# Changing a minibinder against a histidine kinase/HSP90-like ATPase domain-containing protein

The target is a histidine kinase/HSP90-like ATPase domain-containing protein from Micrococcales.

Target sequence: MEDTVVQSSDEVAPRPQTDAGIPSSRPPERFRPVRSWQLDSVTDLARVRRELLAEITAPHAEPQESLGRVPENMVLVASELATNALQHGLPPTVLSLSADDLDYLLDVCDTDLETTPVLAGERPSGAGGFGLLIAHRLSQEVGWYTTDETKHVWATFPAQR

Starting binder: MITEEELESYLPGYDREEQKRLTFRKYKVLVKQPYSPEEGPLFDPNSPYERAAYDKQVAIAKVLGIYEEAQEYRREYRRR

Predicted structure:
Amino acid sequence: MEDTVVQSSDEVAPRPQTDAGIPSSRPPERFRPVRSWQLDSVTDLARVRRELLAEITAPHAEPQESLGRVPENMVLVASELATNALQHGLPPTVLSLSADDLDYLLDVCDTDLETTPVLAGERPSGAGGFGLLIAHRLSQEVGWYTTDETKHVWATFPAQR
Amino acid sequence: MITEEELESYLPGYDREEQKRLTFRKYKVLVKQPYSPEEGPLFDPNSPYERAAYDKQVAIAKVLGIYEEAQEYRREYRRR
Repeated sequence: MEDTVVQSSDEVAPRPQTDAGIPSSRPPERFRPVRSWQLDSVTDLARVRRELLAEITAPHAEPQESLGRVPENMVLVASELATNALQHGLPPTVLSLSADDLDYLLDVCDTDLETTPVLAGERPSGAGGFGLLIAHRLSQEVGWYTTDETKHVWATFPAQR
Repeated sequence: MITEEELESYLPGYDREEQKRLTFRKYKVLVKQPYSPEEGPLFDPNSPYERAAYDKQVAIAKVLGIYEEAQEYRREYRRR
């Protein structure tokens, strides 16, 4: 069956939501870049997880009390989305952390425009199977979008109590 | 059967105790999926994706030796 995303060169309504129910949408525009990591394989993930955790917790004197489970949730979601992109997407895979005064934004992108999270009957995520459901359950907002060359899955989290 | 190579692929860069902890945590997130009195578990009946993902987490829990603890948690959560 033909992927329906291909026909959107001019004016096409977004496709309906699928399994995880995440919207086809762009993240809020208020975030500023903090750091990005390019991942070549799953072997990069241990380092990227540690560096992400450090970026999240370094601004806080007592992260457990000020952020609760947010750093752990962010690292888990980042790991699920990045693993999915590495195993089922196309390189390069880039994890990006952005922030504003209130929230963090995680964005995972790859170049696989042929499969998307919203296409019914398409291949499920391989790494966790429930990677998008986990992201939906642990995030404030989650969404996905494409550009001409990249596919992005993103999620937001609180940056403060 | 999940091999050690597959386990490393699913949980890359974690030691065994971290693998157990994270697998149990993911299991707890997944079993909190809404349960409809009318429809039962919210696995999409027309998508094998959700069932297969759940079965994979069960298989990982078995390899890590935490399956019985995970099942006890599921039973307690689903009770009410």

Every structure and outcome here is a computed prediction, with no laboratory measurement behind it.

## R25N

R25N is predicted to impair binding, so the starting design stays. In the binder's second helix, R25 hydrogen-bonds to target N73, despite lying near the like-charged target R69. With asparagine, the complex has no reliable modelled arrangement. Arginine's reach may matter more than the repulsion it risks.

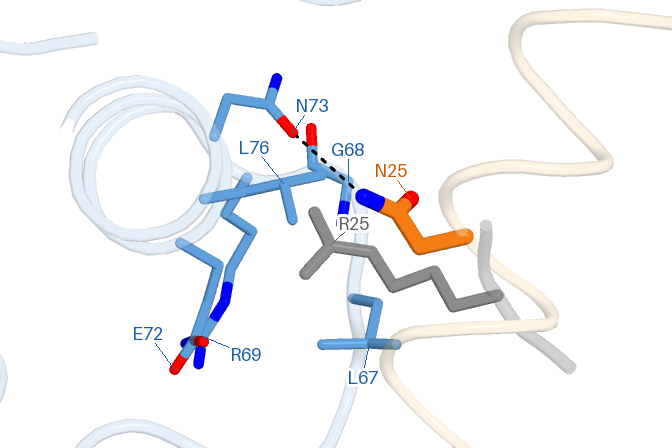
R25N near target R69, E72, N73 and L76, with the old side chain gray, the new one orange and target residues blue. Dashes in these pictures mark polar contacts in a single prediction; the description keeps to bonds found in a majority of the models.

## Q33H + Q57L

This pair is predicted to improve binding and becomes the best design so far. In the second helix, Q33 only grazes target L133 and R137, whereas histidine makes a backbone hydrogen bond to R137. In the third, Q57 skims target G128, whereas leucine packs against target F130, a natural partner for a hydrophobic side chain.

The binder also shifts, bringing its R25 against target L76 and its Y49 against target G121. Neither change can be credited alone.

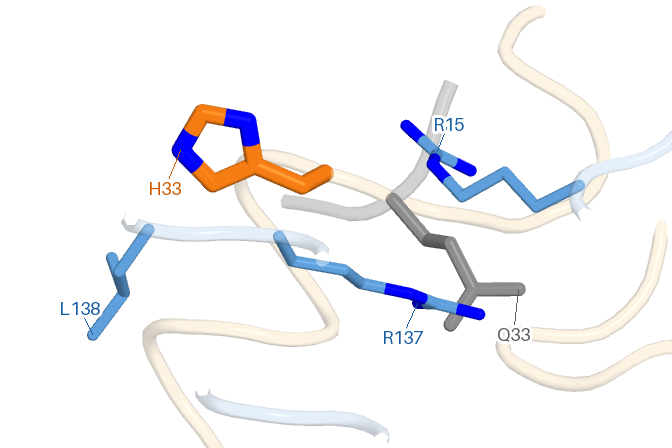
Q33H near target R137 and L138, with the old binder laid onto the new pose.

## E50M + K56R

Predicted binding is about the same with E50M + K56R, and neither is kept. In the third helix, E50 packs on target L133 and forms a salt bridge with target R137; uncharged methionine merely brushes target F130 and L133. Arginine at 56 turns a faint contact with target S125 into a hydrogen bond to its backbone.

As the binder moves, its E39 takes up a salt bridge with R137, which may offset the one lost.

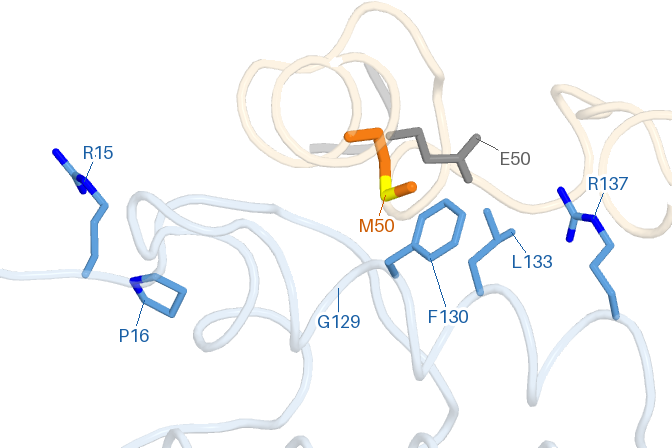
E50M near target F130, L133 and R137.

## L30Q

L30Q is predicted to impair binding severely and is discarded. L30, in the second helix, only lightly touches target F130, L133 and R137, yet glutamine leaves no dependable docking. Such light contacts do not explain so large an effect, though a polar amide may sit badly beside this largely hydrophobic patch.

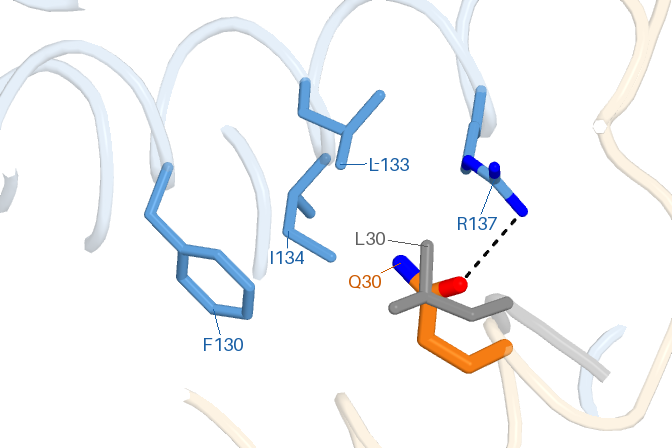
L30Q near target F130, L133, I134 and R137.

## S9E + H33K

Together, these changes are predicted to impair binding, and both are dropped. S9, in the first helix, hydrogen-bonds to target Q87 through both backbone and side chain; glutamate keeps only the backbone bond. Lysine at 33 loses histidine's backbone bond to target R137 and finds no stable partner in the shifted complex, perhaps because the two positive charges repel. Either change could be responsible.

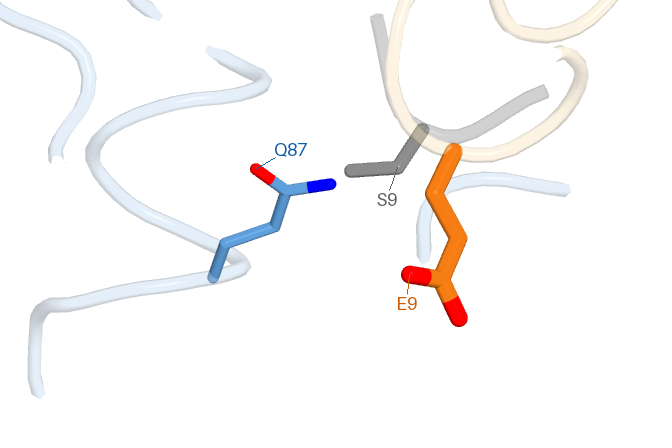
S9E beside target Q87, with the old binder laid onto the new pose.

## G13W

A large loss of binding is predicted for G13W, which is set aside. G13 lies in the loop after the first helix and makes a backbone hydrogen bond to target R49. With tryptophan, the binder cannot be placed with confidence. Glycine permits close approaches and unusual backbone angles, and this loop may need either.

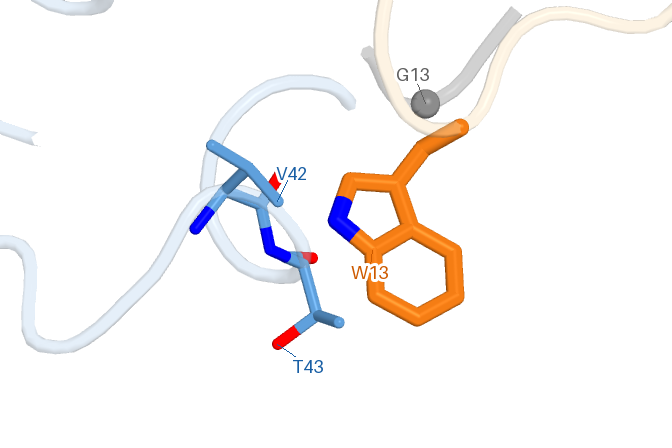
G13W near target V42 and T43, with the variant laid onto the earlier design's pose.

## Y49F

Y49F leaves predicted binding essentially unchanged, so tyrosine stays. Binder Y49, in the third helix, rests on G121 and E122 in a target loop. Phenylalanine, lacking the hydroxyl, lies against target A20, G129, L132 and L133 instead, while binder R25 loses its packing on target L76. The exchange appears roughly even.

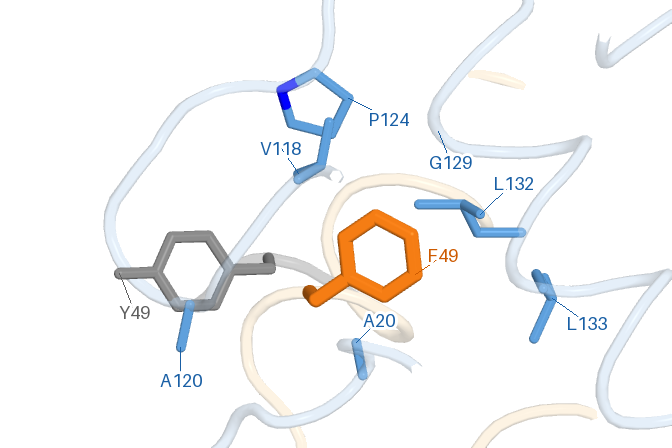
Y49F near target A20, G129, L132 and L133.

## P12R + Y49Q

This variant is predicted to impair binding and goes no further. The binder's loop residue P12 nestles against target V42, L45 and T83, a surface suited to its compact, nonpolar ring; arginine only grazes target T43. Glutamine at 49 still packs on target G121, but no longer on E122.

The binder repositions, and its E18 gains a salt bridge with target R49. However, binder S9 loses its backbone bond to target Q87, Y14 its bond to target R49, and L57 its packing on target F130. Losing proline is a plausible cause, but it is not tested alone.

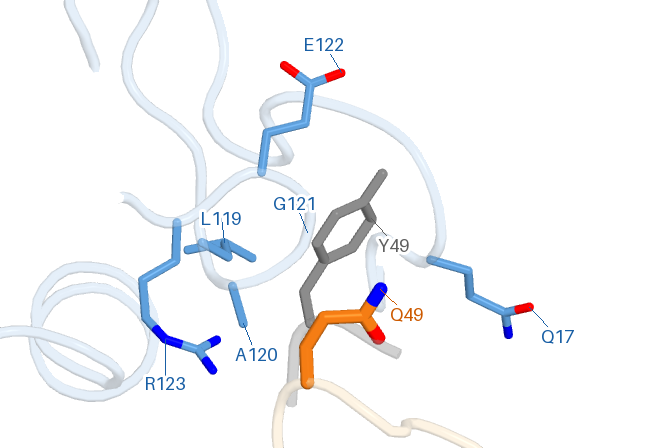
Y49Q near target A120, G121 and E122.

## S47I

S47I is predicted to impair binding, and serine is retained. This loop residue has no lasting contact with the target, and isoleucine just brushes target R15. The binder shifts, and its Y49 no longer packs on target G121. The cost may be indirect, with the branched side chain altering the loop before the third helix.

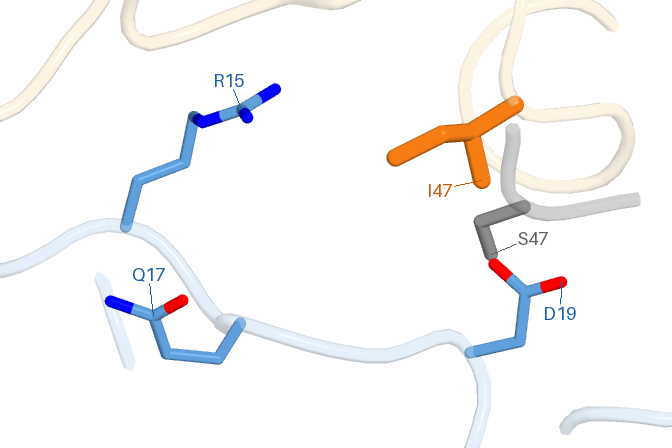
S47I near target R15, Q17 and D19.

## P34L + Y49E

With P34L + Y49E, predicted binding holds roughly level, and the best design so far stands. P34, in the second helix, skims target R137, while leucine has no consistent contact. Glutamate at 49 keeps the packing on target G121 but not E122. In the shifted complex, binder H33 and L42 gain packing on target L133 while binder K26 loses it on target F130, so gains and losses may cancel.

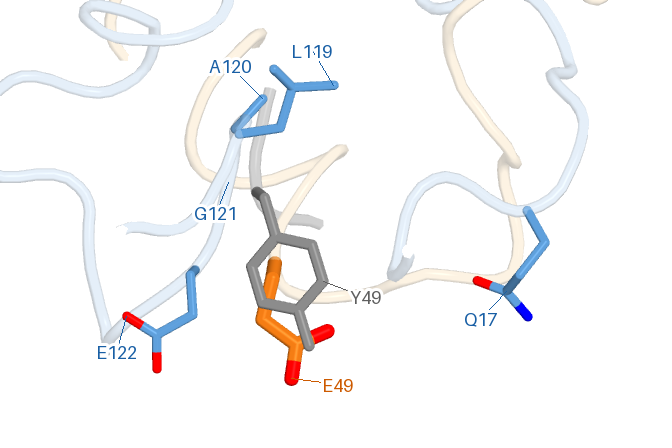
Y49E near target A120, G121 and E122.

## A52D

A52D is predicted to impair binding and is not adopted. A52, in the third helix, lightly touches target G121; aspartate makes no steady contact. Packing also disappears between binder R25 and target L76, and between binder Y49 and G121. Aspartate favors helices less than alanine does and has no evident charge partner here, either of which might contribute.

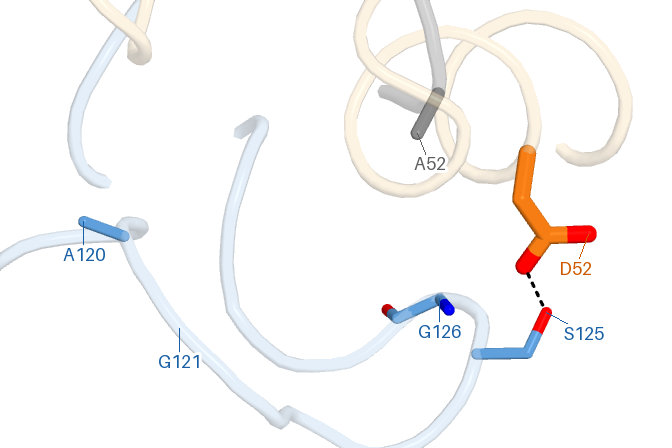
A52D near target A120, G121, S125 and G126.

## G13Y

Tyrosine at 13 is predicted to impair binding, so glycine remains. The ring packs on target V42 and T43, but the backbone bond to target R49 is gone. The binder moves, costing P12 its contact with target T83 and R25 its contact with target L76. Together with G13W, this suggests that a bulky ring disrupts how the loop seats.

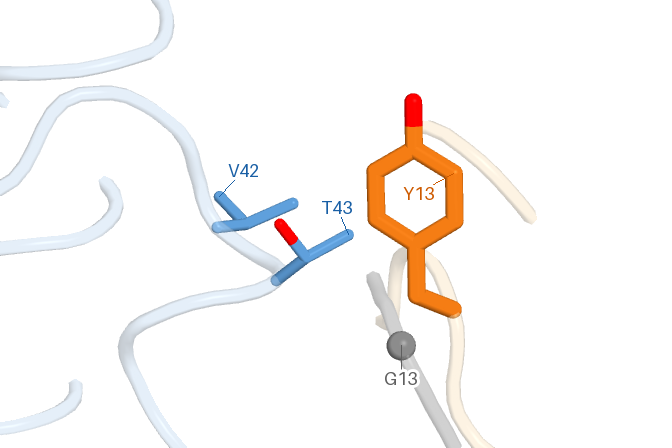
G13Y near target V42 and T43, with the old binder laid onto the new pose.

## L22I

L22I is predicted to improve binding and gives the new best design so far. In the second helix, L22 packs on target L76, whereas isoleucine touches it more lightly and the binder shifts. The position stays hydrophobic, but these contacts do not account for the gain.

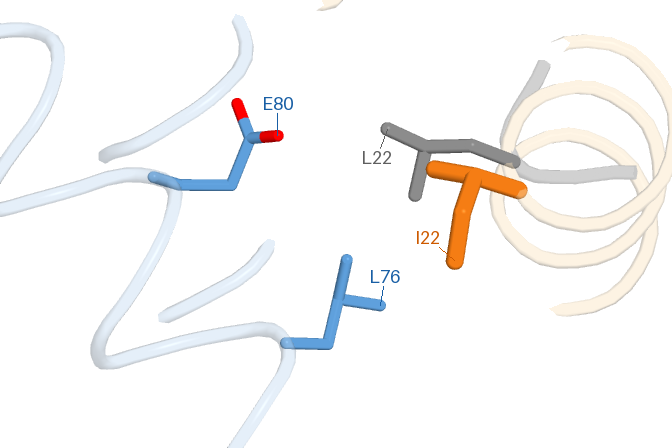
L22I near target L76 and E80.

## P34L + Y49D

Added to the design carrying I22, this pair is predicted to improve binding and is carried forward. Leucine at 34 again gives up proline's slight contact with target R137. Binder Y49 by now only skims target G121, and aspartate lightly touches target A120, G121, E122 and P124. As the binder resettles, its H33 packs on target L133 and its F43 on target F130.

The benefit may come from this extra packing. P34L + Y49E made little difference, but it lacked I22, so the comparison does not single out aspartate.

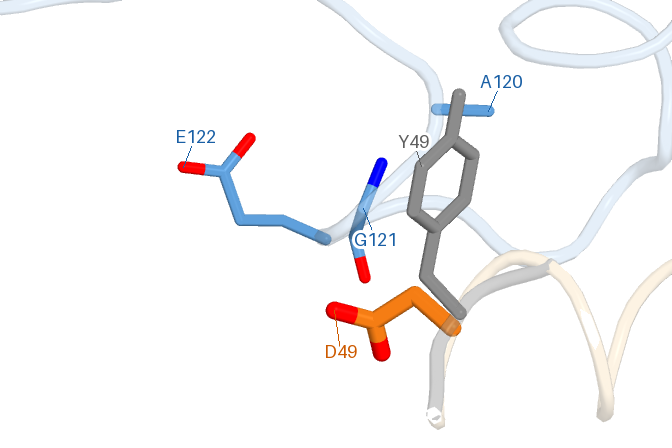
Y49D near target A120, G121 and E122, with the old binder laid onto the new pose.

## S36N + L42F

S36N + L42F has no clear effect on predicted binding and is not kept. Both positions lie in the loop between the second and third helices. Asparagine turns serine's faint contact with target R137 into a backbone hydrogen bond. Binder L42 packs on target A20, G21 and H136, while phenylalanine retains only A20. The new bond, plus packing of binder P41 on target L133 after a shift, may balance that loss.

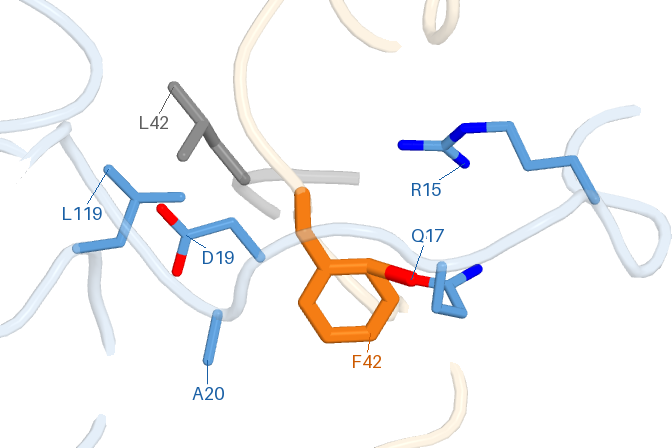
L42F near target R15, D19 and A20, with the old binder laid onto the new pose.

## Y14Q + A53F

These changes are predicted to impair binding sharply, and neither is retained. The binder's loop residue Y14 packs on target R49 and hydrogen-bonds to target S79, while A53, in the third helix, sits against target F130. The variant yields no trustworthy complex. Glutamine removes a flat packing surface and phenylalanine may crowd F130, but their effects cannot be separated.

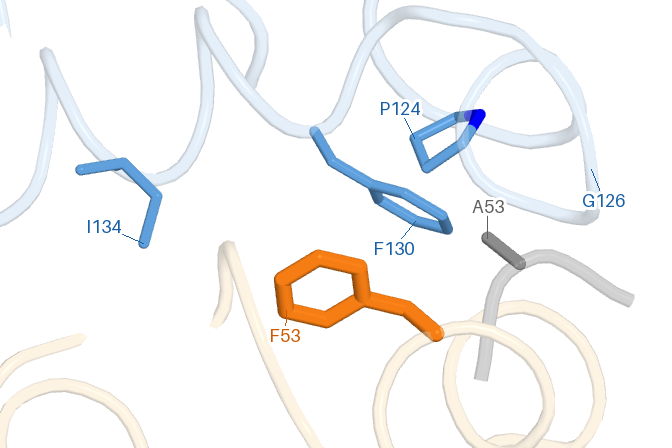
A53F near target P124, G126, F130 and I134.

## What this target wants from a binder

The best design overall carries L22I + Q33H + P34L + Y49D + Q57L. It is predicted to bind far better than the start, with a confidently modelled interface.

Final binder: MITEEELESYLPGYDREEQKRITFRKYKVLVKHLYSPEEGPLFDPNSPDERAAYDKLVAIAKVLGIYEEAQEYRREYRRR

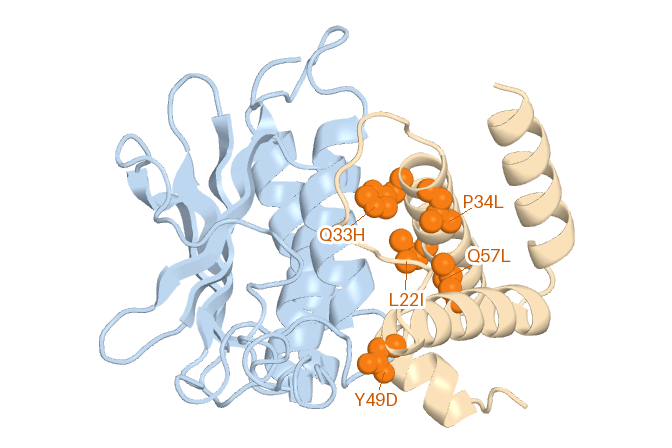
The whole final complex, with the target pale blue, the binder pale orange and side chains that differ from the start as orange spheres.

The predictions favor nonpolar cover for the target helix bearing F130. Binder L30, F43, A53 and L57 surround that ring, V29 packs on target I134, R137 and L138, and H33 rests on target L133 and R137. Nearby, binder L42 meets target A20, G21 and H136.

They also favor preserving the binder's first loop: compact P12 against target V42, L45 and T83, glycine at 13 for its backbone bond to target R49, and aromatic Y14 reaching target R49 and S79. Just before it, binder S9 bonds to target Q87.

In the second helix, the models prefer isoleucine to leucine at 22, beside target L76, and a long arginine at 25, which bonds to target E72 and N73. Salt bridges join binder K26 to target E80 and binder E39 to target R137. Binder position 49 appears tolerant of both aromatic and acidic side chains.

The predictions argue against large rings at binder position 13, glutamine at 30, asparagine at 25, isoleucine at 47 and aspartate at 52. Replacing S9, P12, Y14, H33 or A53 also looks risky, though those losses come only from paired changes.